Side-chain edits at the interface between a nanobody and DarP

The target was the dual-action ribosomal maturation protein DarP from Pseudomonadota, with the sequence: MHNESEAPEDEFEEGPSKSEVKRQMLALQALGDKLTRLKDKELARIPIDSERLMEAIIETRNIRSNSARKRHMQYIGKLMRDVDAAAVEAALDALHKPARDANARFHELEELRDEVLEAGVSGVEKVLALWPQADRQQLRQLVLQAQREQKNNKPPAASRKLFRYLRELQEDH

The starting binder was a nanobody of 114 residues: DVQLQESGGGLVQAGGSLRLSCAASGSFSSFKSGGWWRQAPGKEREFVARIWKSGVSLLADSVKGRFTISIDSAENTLALQMNRLKPEDTAVYYCFAGPREEYWGQGTQVTVSS

This is the structural model for those sequences.
Amino acid sequence: MHNESEAPEDEFEEGPSKSEVKRQMLALQALGDKLTRLKDKELARIPIDSERLMEAIIETRNIRSNSARKRHMQYIGKLMRDVDAAAVEAALDALHKPARDANARFHELEELRDEVLEAGVSGVEKVLALWPQADRQQLRQLVLQAQREQKNNKPPAASRKLFRYLRELQEDH
Amino acid sequence: DVQLQESGGGLVQAGGSLRLSCAASGSFSSFKSGGWWRQAPGKEREFVARIWKSGVSLLADSVKGRFTISIDSAENTLALQMNRLKPEDTAVYYCFAGPREEYWGQGTQVTVSS
Repeated sequence: MHNESEAPEDEFEEGPSKSEVKRQMLALQALGDKLTRLKDKELARIPIDSERLMEAIIETRNIRSNSARKRHMQYIGKLMRDVDAAAVEAALDALHKPARDANARFHELEELRDEVLEAGVSGVEKVLALWPQADRQQLRQLVLQAQREQKNNKPPAASRKLFRYLRELQEDH
Repeated sequence: DVQLQESGGGLVQAGGSLRLSCAASGSFSSFKSGGWWRQAPGKEREFVARIWKSGVSLLADSVKGRFTISIDSAENTLALQMNRLKPEDTAVYYCFAGPREEYWGQGTQVTVSS
């Protein structure tokens, strides 16, 4: 029955207060709690670099005591200090949007490669419109070689090189 | 640059086993985290498994108890052991690496016949 948590005294203090620090810590603990409620396929999409944090999140599934769970959630909150909370929040927000993940970009590149090969040398201009920094001469040579491979039923070595080059361009923005 | 290459795919009868491997080369020094996604014809991509260097792993519910993921730091490879395979496991399996899935392989076909 102690109702001390929201005492006005903390609101009267200037600058960063003990009350503000506690709110930041509680926000990190709440964010960590959201992570513990995710299904594995959702959790796999969150950019968590910390192995210790990932272990702690997974370990919550074996905790049955309410008091032990509460202590464990505080521990997770401490581990959250070392992660990029903004990146985690962005990834959580993205869970309910159509997937525009690395897999989708990979297949978009496959479609682009096939489109460029079909268009031939004129497809080089499409790539340059997307990435002006691309090497026109290298693209042209790859496209022509890949088309020869297709015509002669040869292994698609140039087609694979073209795909890798397109991926490099995309990664460089 | 970093290159990931999958191997070990193929045709297997239902109930059989396959072991996929993912080797990293180039400037990639070691796996911190890596895993597998798969895509069956006409379906969206599906998470399969992910592992961290410590051995902590996540698996999709559809493969728990049948698949095991591991890292071999000495070989700088990632492996997916697939047991009791079902026709529903038929897909192209893609290896990935990095905490933000920065690196991807080209995929390896797994076909499970009934």

Residues are numbered sequentially along each chain, not by an antibody scheme. All structures and binding outcomes were computed predictions, not measurements.

The site lay mainly between DarP Asp40 and Ile58, where helices and a connecting loop mixed nonpolar and acidic side chains. In the starting model, the binder's CDR2 set Trp52 against target Met54 and Leu58 against target Asp40, Leu43, Ala44 and Ile58. CDR3 met the target loop at Pro47 and Asp49, and the framework made further contacts. Each candidate was built on the best design so far, called the parent sequence, and its edits were kept only if predicted binding improved.

1. In terms of predicted binding, glutamate in place of Lys32, valine in place of Ser54 and alanine in place of Ser57 were a step backward from the parent sequence. Binder Ser54 had hydrogen-bonded to target Glu55, which a valine side chain cannot do, and the new glutamate may have been repelled by target Glu51. No reliable pose emerged to test either idea.

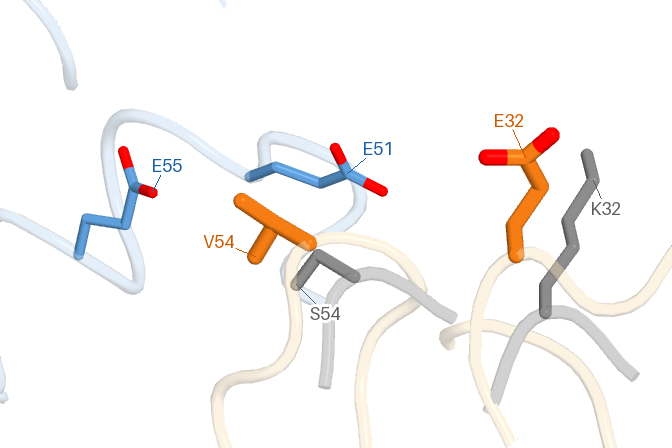
Valine in place of Ser54 and glutamate in place of Lys32 near target Glu51 and Glu55, with old side chains gray, new ones orange and target residues blue. Only one of the repeated predictions is pictured each time, with dashes for its possible hydrogen bonds; the text goes by what most predictions agree on, which may be fewer bonds.

2. With asparagine in place of both Val56 and Leu58, the modelled hold on DarP was far looser than that of the parent sequence. Binder Val56 had rested on target Glu55, and Leu58 on the largely nonpolar patch around target Leu43. Burying polar amides there would probably be costly, although the candidate could not be placed with confidence.

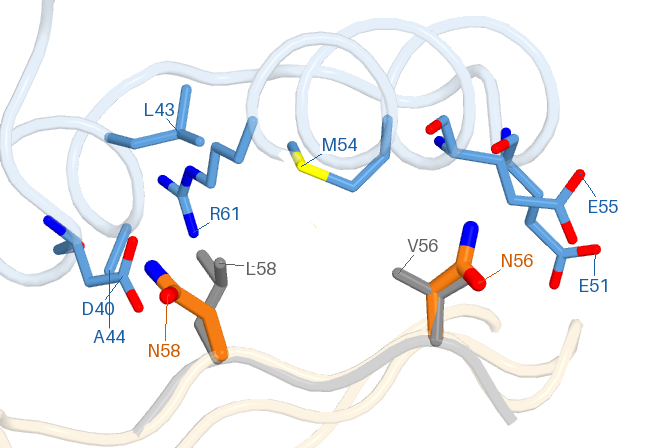
Asparagine in place of Val56 and Leu58, overlaid on the earlier pose near target Leu43, Ala44 and Glu55.

3. Scoring glycine in place of Arg50, phenylalanine in place of Leu58 and tyrosine in place of Arg100 suggested much poorer binding. Glycine removed the side chain that had hydrogen-bonded to the backbone of target Ala44, and phenylalanine may have fitted the leucine's patch badly. The new geometry was uncertain.

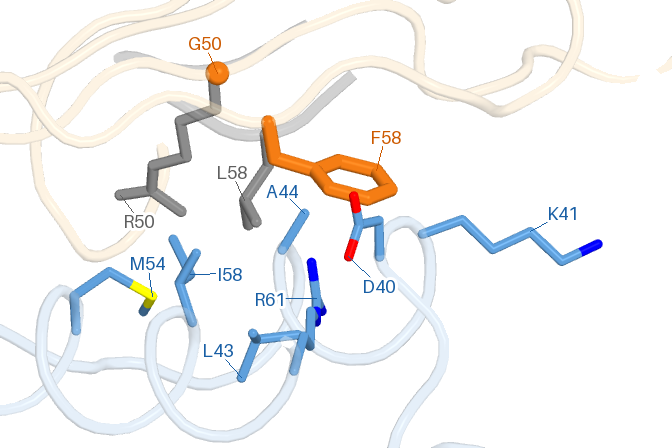
Phenylalanine in place of Leu58 and glycine in place of Arg50, overlaid on the earlier pose near target Ala44 and Ile58.

4. The candidate with threonine in place of Ser54 and lysine in place of Pro99 was predicted to bind far less tightly than the parent sequence. Binder Pro99 had lain against target Asp49, so lysine might have seemed complementary, yet no dependable complex resulted. Lost loop rigidity, or crowding by threonine beside target Glu51, could have outweighed any attraction.

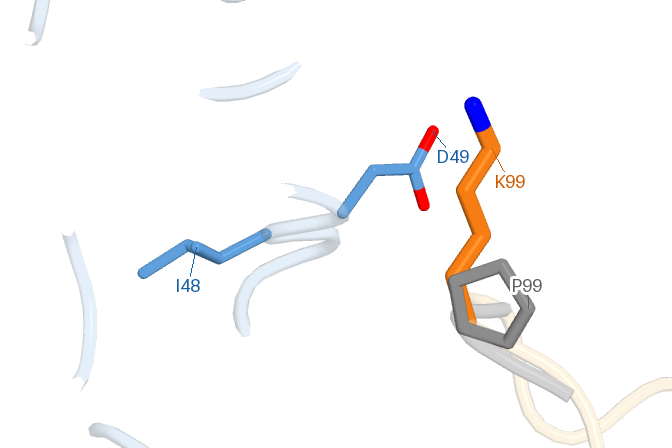
Lysine in place of Pro99, overlaid on the earlier pose near target Ile48 and Asp49.

5. Phenylalanine in place of Leu58, tyrosine in place of Arg100 and isoleucine in place of Glu101 were a large step backward in computed binding. Binder Arg100 had leaned on target Pro47, whereas Glu101 had only grazed DarP. The pose was unresolved even with binder Arg50 intact, casting suspicion on the two edits shared with candidate 3.

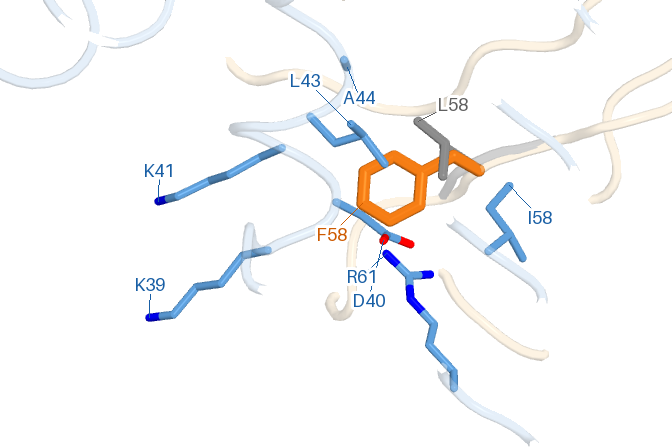
Phenylalanine in place of Leu58, overlaid on the earlier pose near target Asp40, Leu43 and Ile58.

6. Judged against the parent sequence, tyrosine in place of both Leu59 and Glu102 gave a looser predicted hold. Binder Leu59 had only brushed target Asp40, and Glu102 had no stable partner. These contacts did not explain the loss, and the candidate's placement was uncertain.

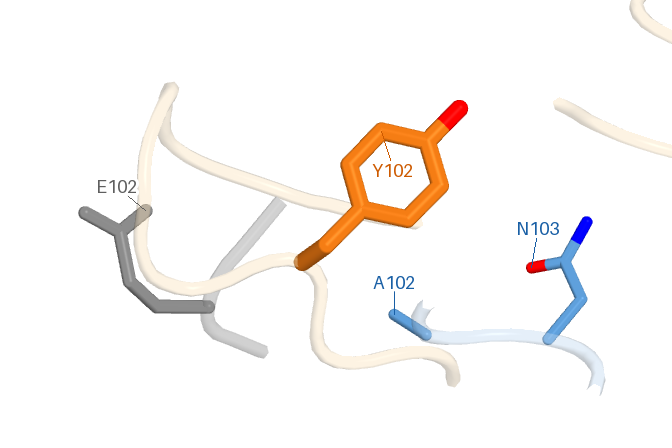
Tyrosine in place of Glu102, overlaid on the earlier pose near target Ala102 and Asn103.

7. Modelling leucine in place of Ser54, phenylalanine in place of Val56 and serine in place of Leu58 suggested much poorer binding. No trustworthy pose was found. The edits plausibly reversed what this surface suited, bringing nonpolar bulk toward acidic target Glu55 and leaving a small hydroxyl to cover target Leu43 and Ile58.

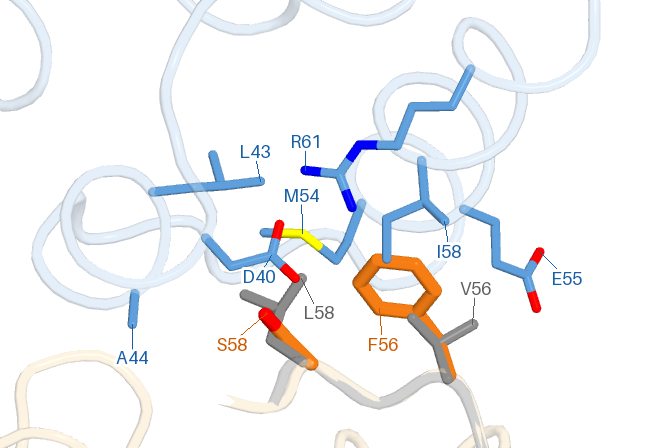
Serine in place of Leu58 and phenylalanine in place of Val56, overlaid on the earlier pose near target Leu43, Glu55 and Ile58.

8. With alanine in place of Ser54, valine in place of Leu58 and glutamine in place of Arg100, the complex was expected to be far less tight. Alanine lacked the hydroxyl for bonding to target Glu55, and valine may have been too short to span the patch around target Leu43. The new contacts could not be assigned.

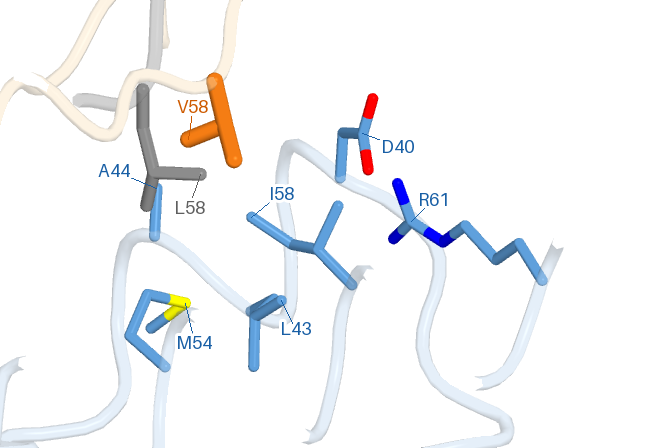
Valine in place of Leu58 near target Leu43, Ala44 and Ile58.

9. In terms of predicted binding, serine in place of Lys32 and lysine in place of Ser54 were a large improvement. Binder Lys32 had scarcely reached target Glu51, whereas Ser32 lay against target Asp49 and hydrogen-bonded to it. Binder Lys54 gave up the bond to target Glu55 but kept the packing and backbone hydrogen bond with Glu51, which now also bonded to the backbones of binder Gly55 and Val56. Closer seating of CDR2 around this glutamate probably contributed, since backbone amides suit a carboxylate well. Neither edit was tested alone, and both entered the parent sequence.

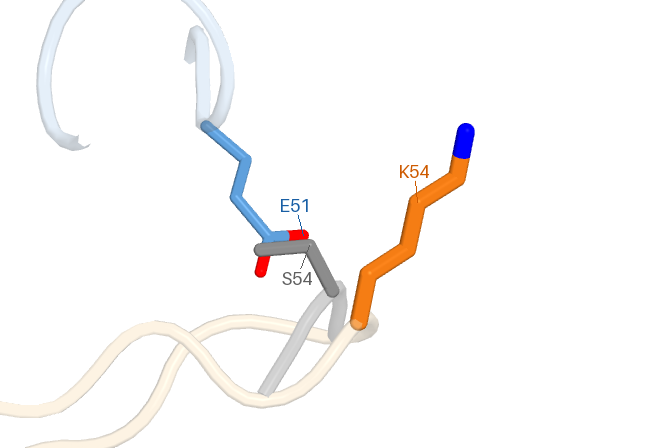
Lysine in place of Ser54 beside target Glu51, with the old binder overlaid on the new pose.

10. With glycine in place of Ser32 and methionine in place of Tyr103, the modelled hold was about as firm as that of the new parent sequence. Glycine lost the contacts with target Asp49, while methionine settled against target Phe106, which tyrosine had only skimmed. The effects may have cancelled or both been small, and neither edit was kept.

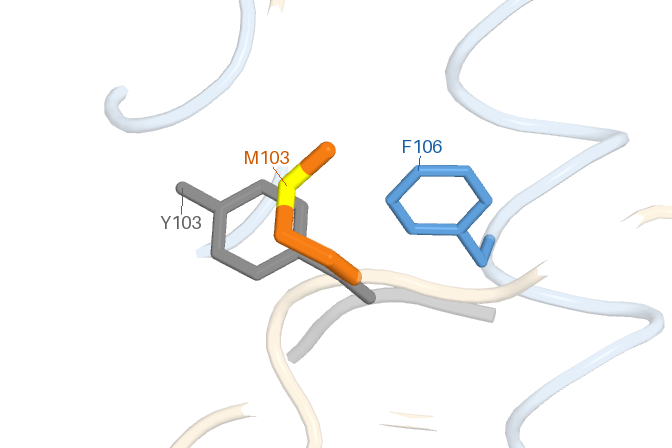
Methionine in place of Tyr103 beside target Phe106.

11. Scoring glutamate in place of both Lys53 and Lys54 predicted much poorer binding. Both lysines had bonded through their backbones to target Glu51. Although the pose was undetermined, repulsion between the newly acidic loop and this acidic surface was a likely cause.

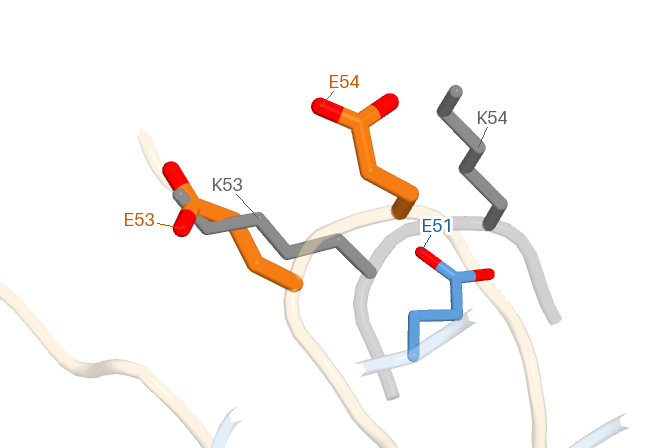
Glutamate in place of Lys53 and Lys54 near target Glu51.

12. The candidate with serine in place of Lys54 and glycine in place of Pro99 was computed to bind far less tightly than the parent sequence. Serine recovered the bond to target Glu55, but the binder shifted, and its Gly55 and Val56 lost their bonds to target Glu51. Glycine hardly reached target Pro47 and Asp49, and binder Arg45 lost a bond to the backbone of target Arg100. The Glu55 bond apparently could not offset these losses.

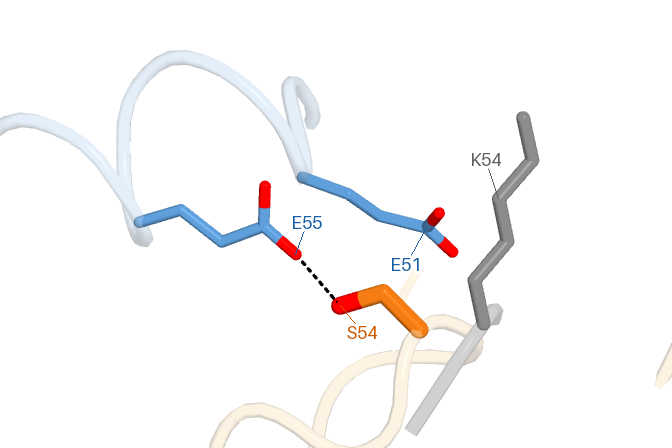
Serine in place of Lys54 near target Glu51 and Glu55.

13. Histidine in place of Val56 and tyrosine in place of Leu59 were a large setback in predicted binding. Binder Val56 had contacted target Glu51, Met54 and Glu55; histidine lay against Glu55 and Ile58, without the backbone bond to Glu51. Binder Ser32 also lost its packing on target Asp49, and binder Arg45 its bond to target Arg100. Position 59 remained marginal, so the bulkier histidine seemed the likelier cause.

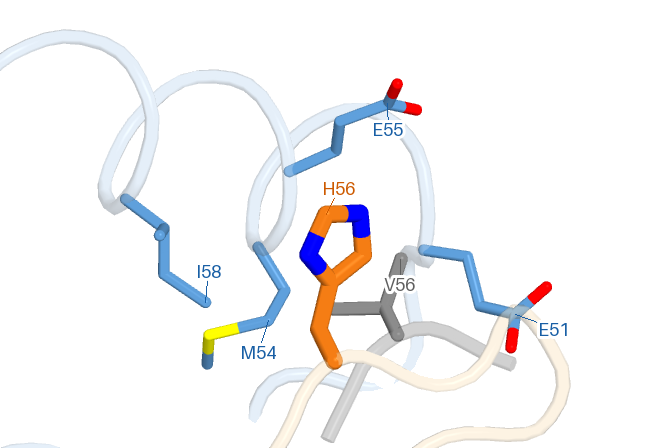
Histidine in place of Val56 near target Glu51, Met54, Glu55 and Ile58.

14. Judged against the parent sequence, lysine in place of Trp52 and asparagine in place of Lys53 gave a far looser modelled hold. Binder Trp52 had hydrogen-bonded to the backbone of target Ile48 while covering Glu51 and Met54. A flexible, charged lysine probably could not do both jobs of the flat indole, and no convincing pose emerged.

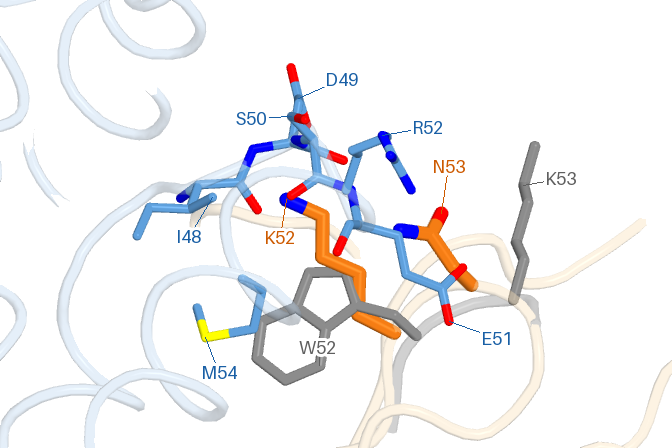
Lysine in place of Trp52 and asparagine in place of Lys53, overlaid on the earlier pose near target Ile48, Glu51 and Met54.

15. Modelling histidine in place of Ser32, lysine in place of Trp52 and arginine in place of Lys54 suggested much poorer binding. The arrangement was again uncertain. Extra positive charge seemingly could not replace the indole on target Met54, though disturbing the serine's bond to target Asp49 may also have mattered.

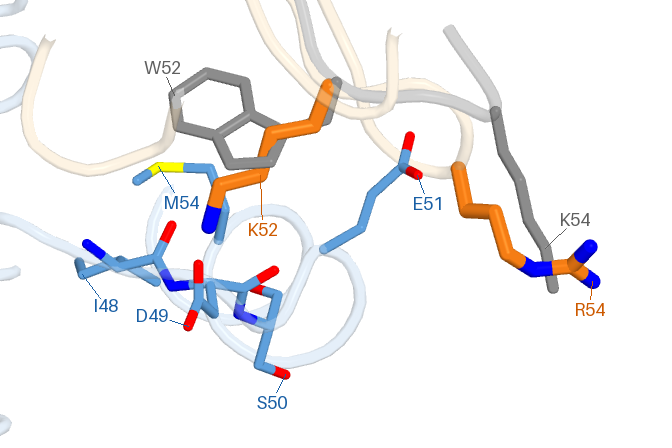
Lysine in place of Trp52 and arginine in place of Lys54, overlaid on the earlier pose near target Ile48, Glu51 and Met54.

16. With alanine in place of Ser57 and valine in place of both Pro99 and Glu101, the candidate was predicted to bind more tightly than the parent sequence. Where proline had met only target Asp49, Val99 lay along Pro47, Ile48 and Asp49. The backbone of binder Leu59 gained a hydrogen bond to target Asp40, while binder Ser32 lost its packing on Asp49. Binder Ala57 and Val101 made little or no contact, so the branched Val99 on a partly nonpolar loop was a plausible, though unisolated, source of the gain. All three edits were carried forward.

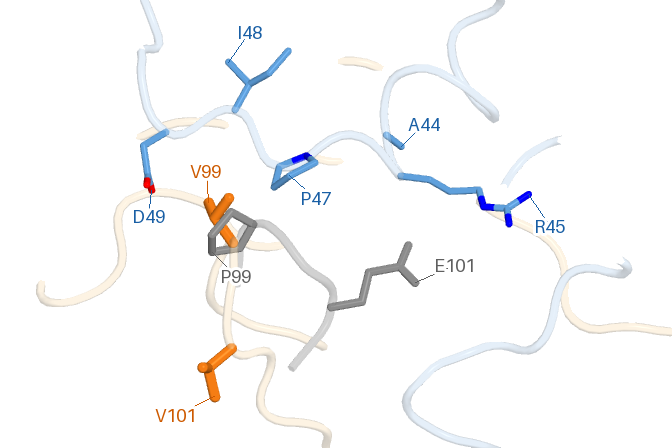
Valine in place of Pro99 and Glu101 near target Ala44, Pro47, Ile48 and Asp49.

17. In terms of computed binding, tyrosine in place of Leu58 and methionine in place of Val99 were a large step backward from the updated parent sequence. Binder Leu58 had nestled among target Asp40, Leu43, Ala44, Met54 and Ile58, and Val99 against the target loop. Either larger side chain may have overfilled its site, but the model gave no reliable geometry.

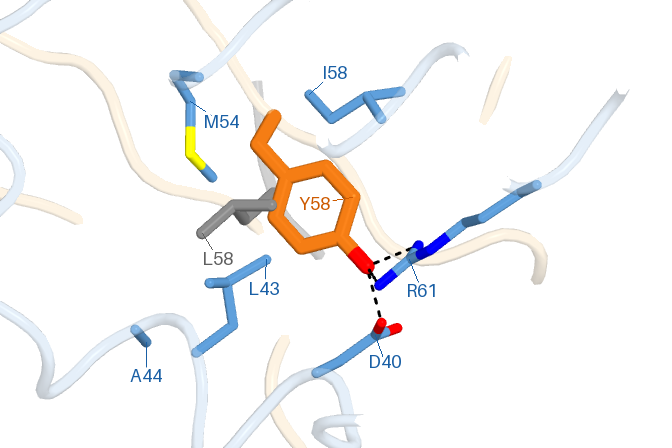
Tyrosine in place of Leu58 near target Leu43, Met54 and Ile58.

18. With aspartate in place of Trp52 and methionine in place of Val99, the predicted hold was far looser. Aspartate removed the ring that had covered target Met54 and probably brought negative charge near target Glu51. With the pose unresolved, the share owed to methionine remained unknown.

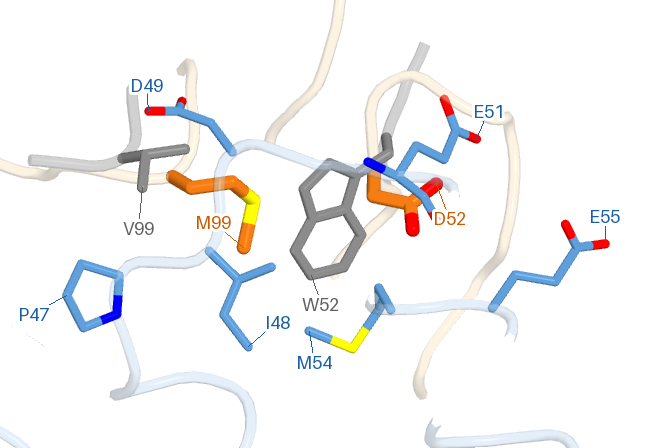
Methionine in place of Val99 and aspartate in place of Trp52, overlaid on the earlier pose near target Pro47, Glu51 and Met54.

The best design was candidate 16, which differed from the start in carrying Ser32, Lys54, Ala57, Val99 and Val101. Its interface was modelled with confidence, and its predicted binding was far better than that of the starting nanobody.

Its sequence was: DVQLQESGGGLVQAGGSLRLSCAASGSFSSFSSGGWWRQAPGKEREFVARIWKKGVALLADSVKGRFTISIDSAENTLALQMNRLKPEDTAVYYCFAGVRVEYWGQGTQVTVSS

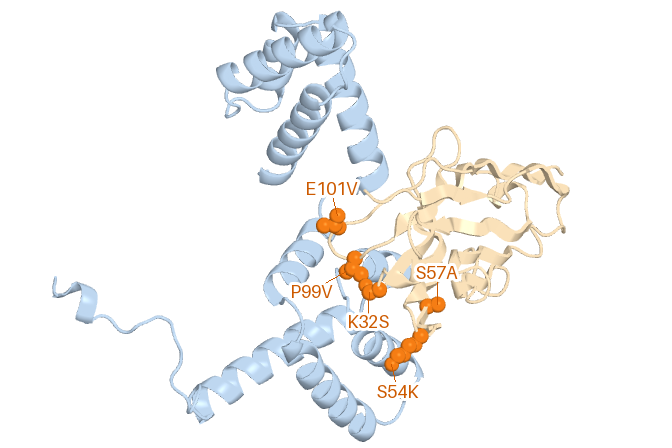
The final complex, with DarP pale blue, the binder pale orange and side chains that differ from the start as orange spheres.

Overall, the predictions favored a binder whose backbone from positions 53 to 56 hydrogen-bonded to target Glu51, with lysines at 53 and 54 and a compact valine at 56. They favored tryptophan at 52 against target Met54, leucine at 58 on the nonpolar patch, and valine at 99 along the target loop. Serine at 32 bonded to target Asp49, although glycine was tolerated alongside another edit. In support, binder Arg50 bonded to the backbone of target Ala44, and salt bridges joined binder Arg100 to target Asp49 and Asp84, binder Lys64 to target Asp40, and binder Arg45 to target Asp101.

Because edits always came in groups, the cautions apply only tentatively to single positions. The predictions disfavored acidic residues at binder positions 52 to 54, loss of Trp52, asparagine or rings at 56, and lysine, glycine or methionine at 99. Every candidate that replaced Leu58, whether with a polar, shorter or aromatic side chain, was predicted to bind far more weakly.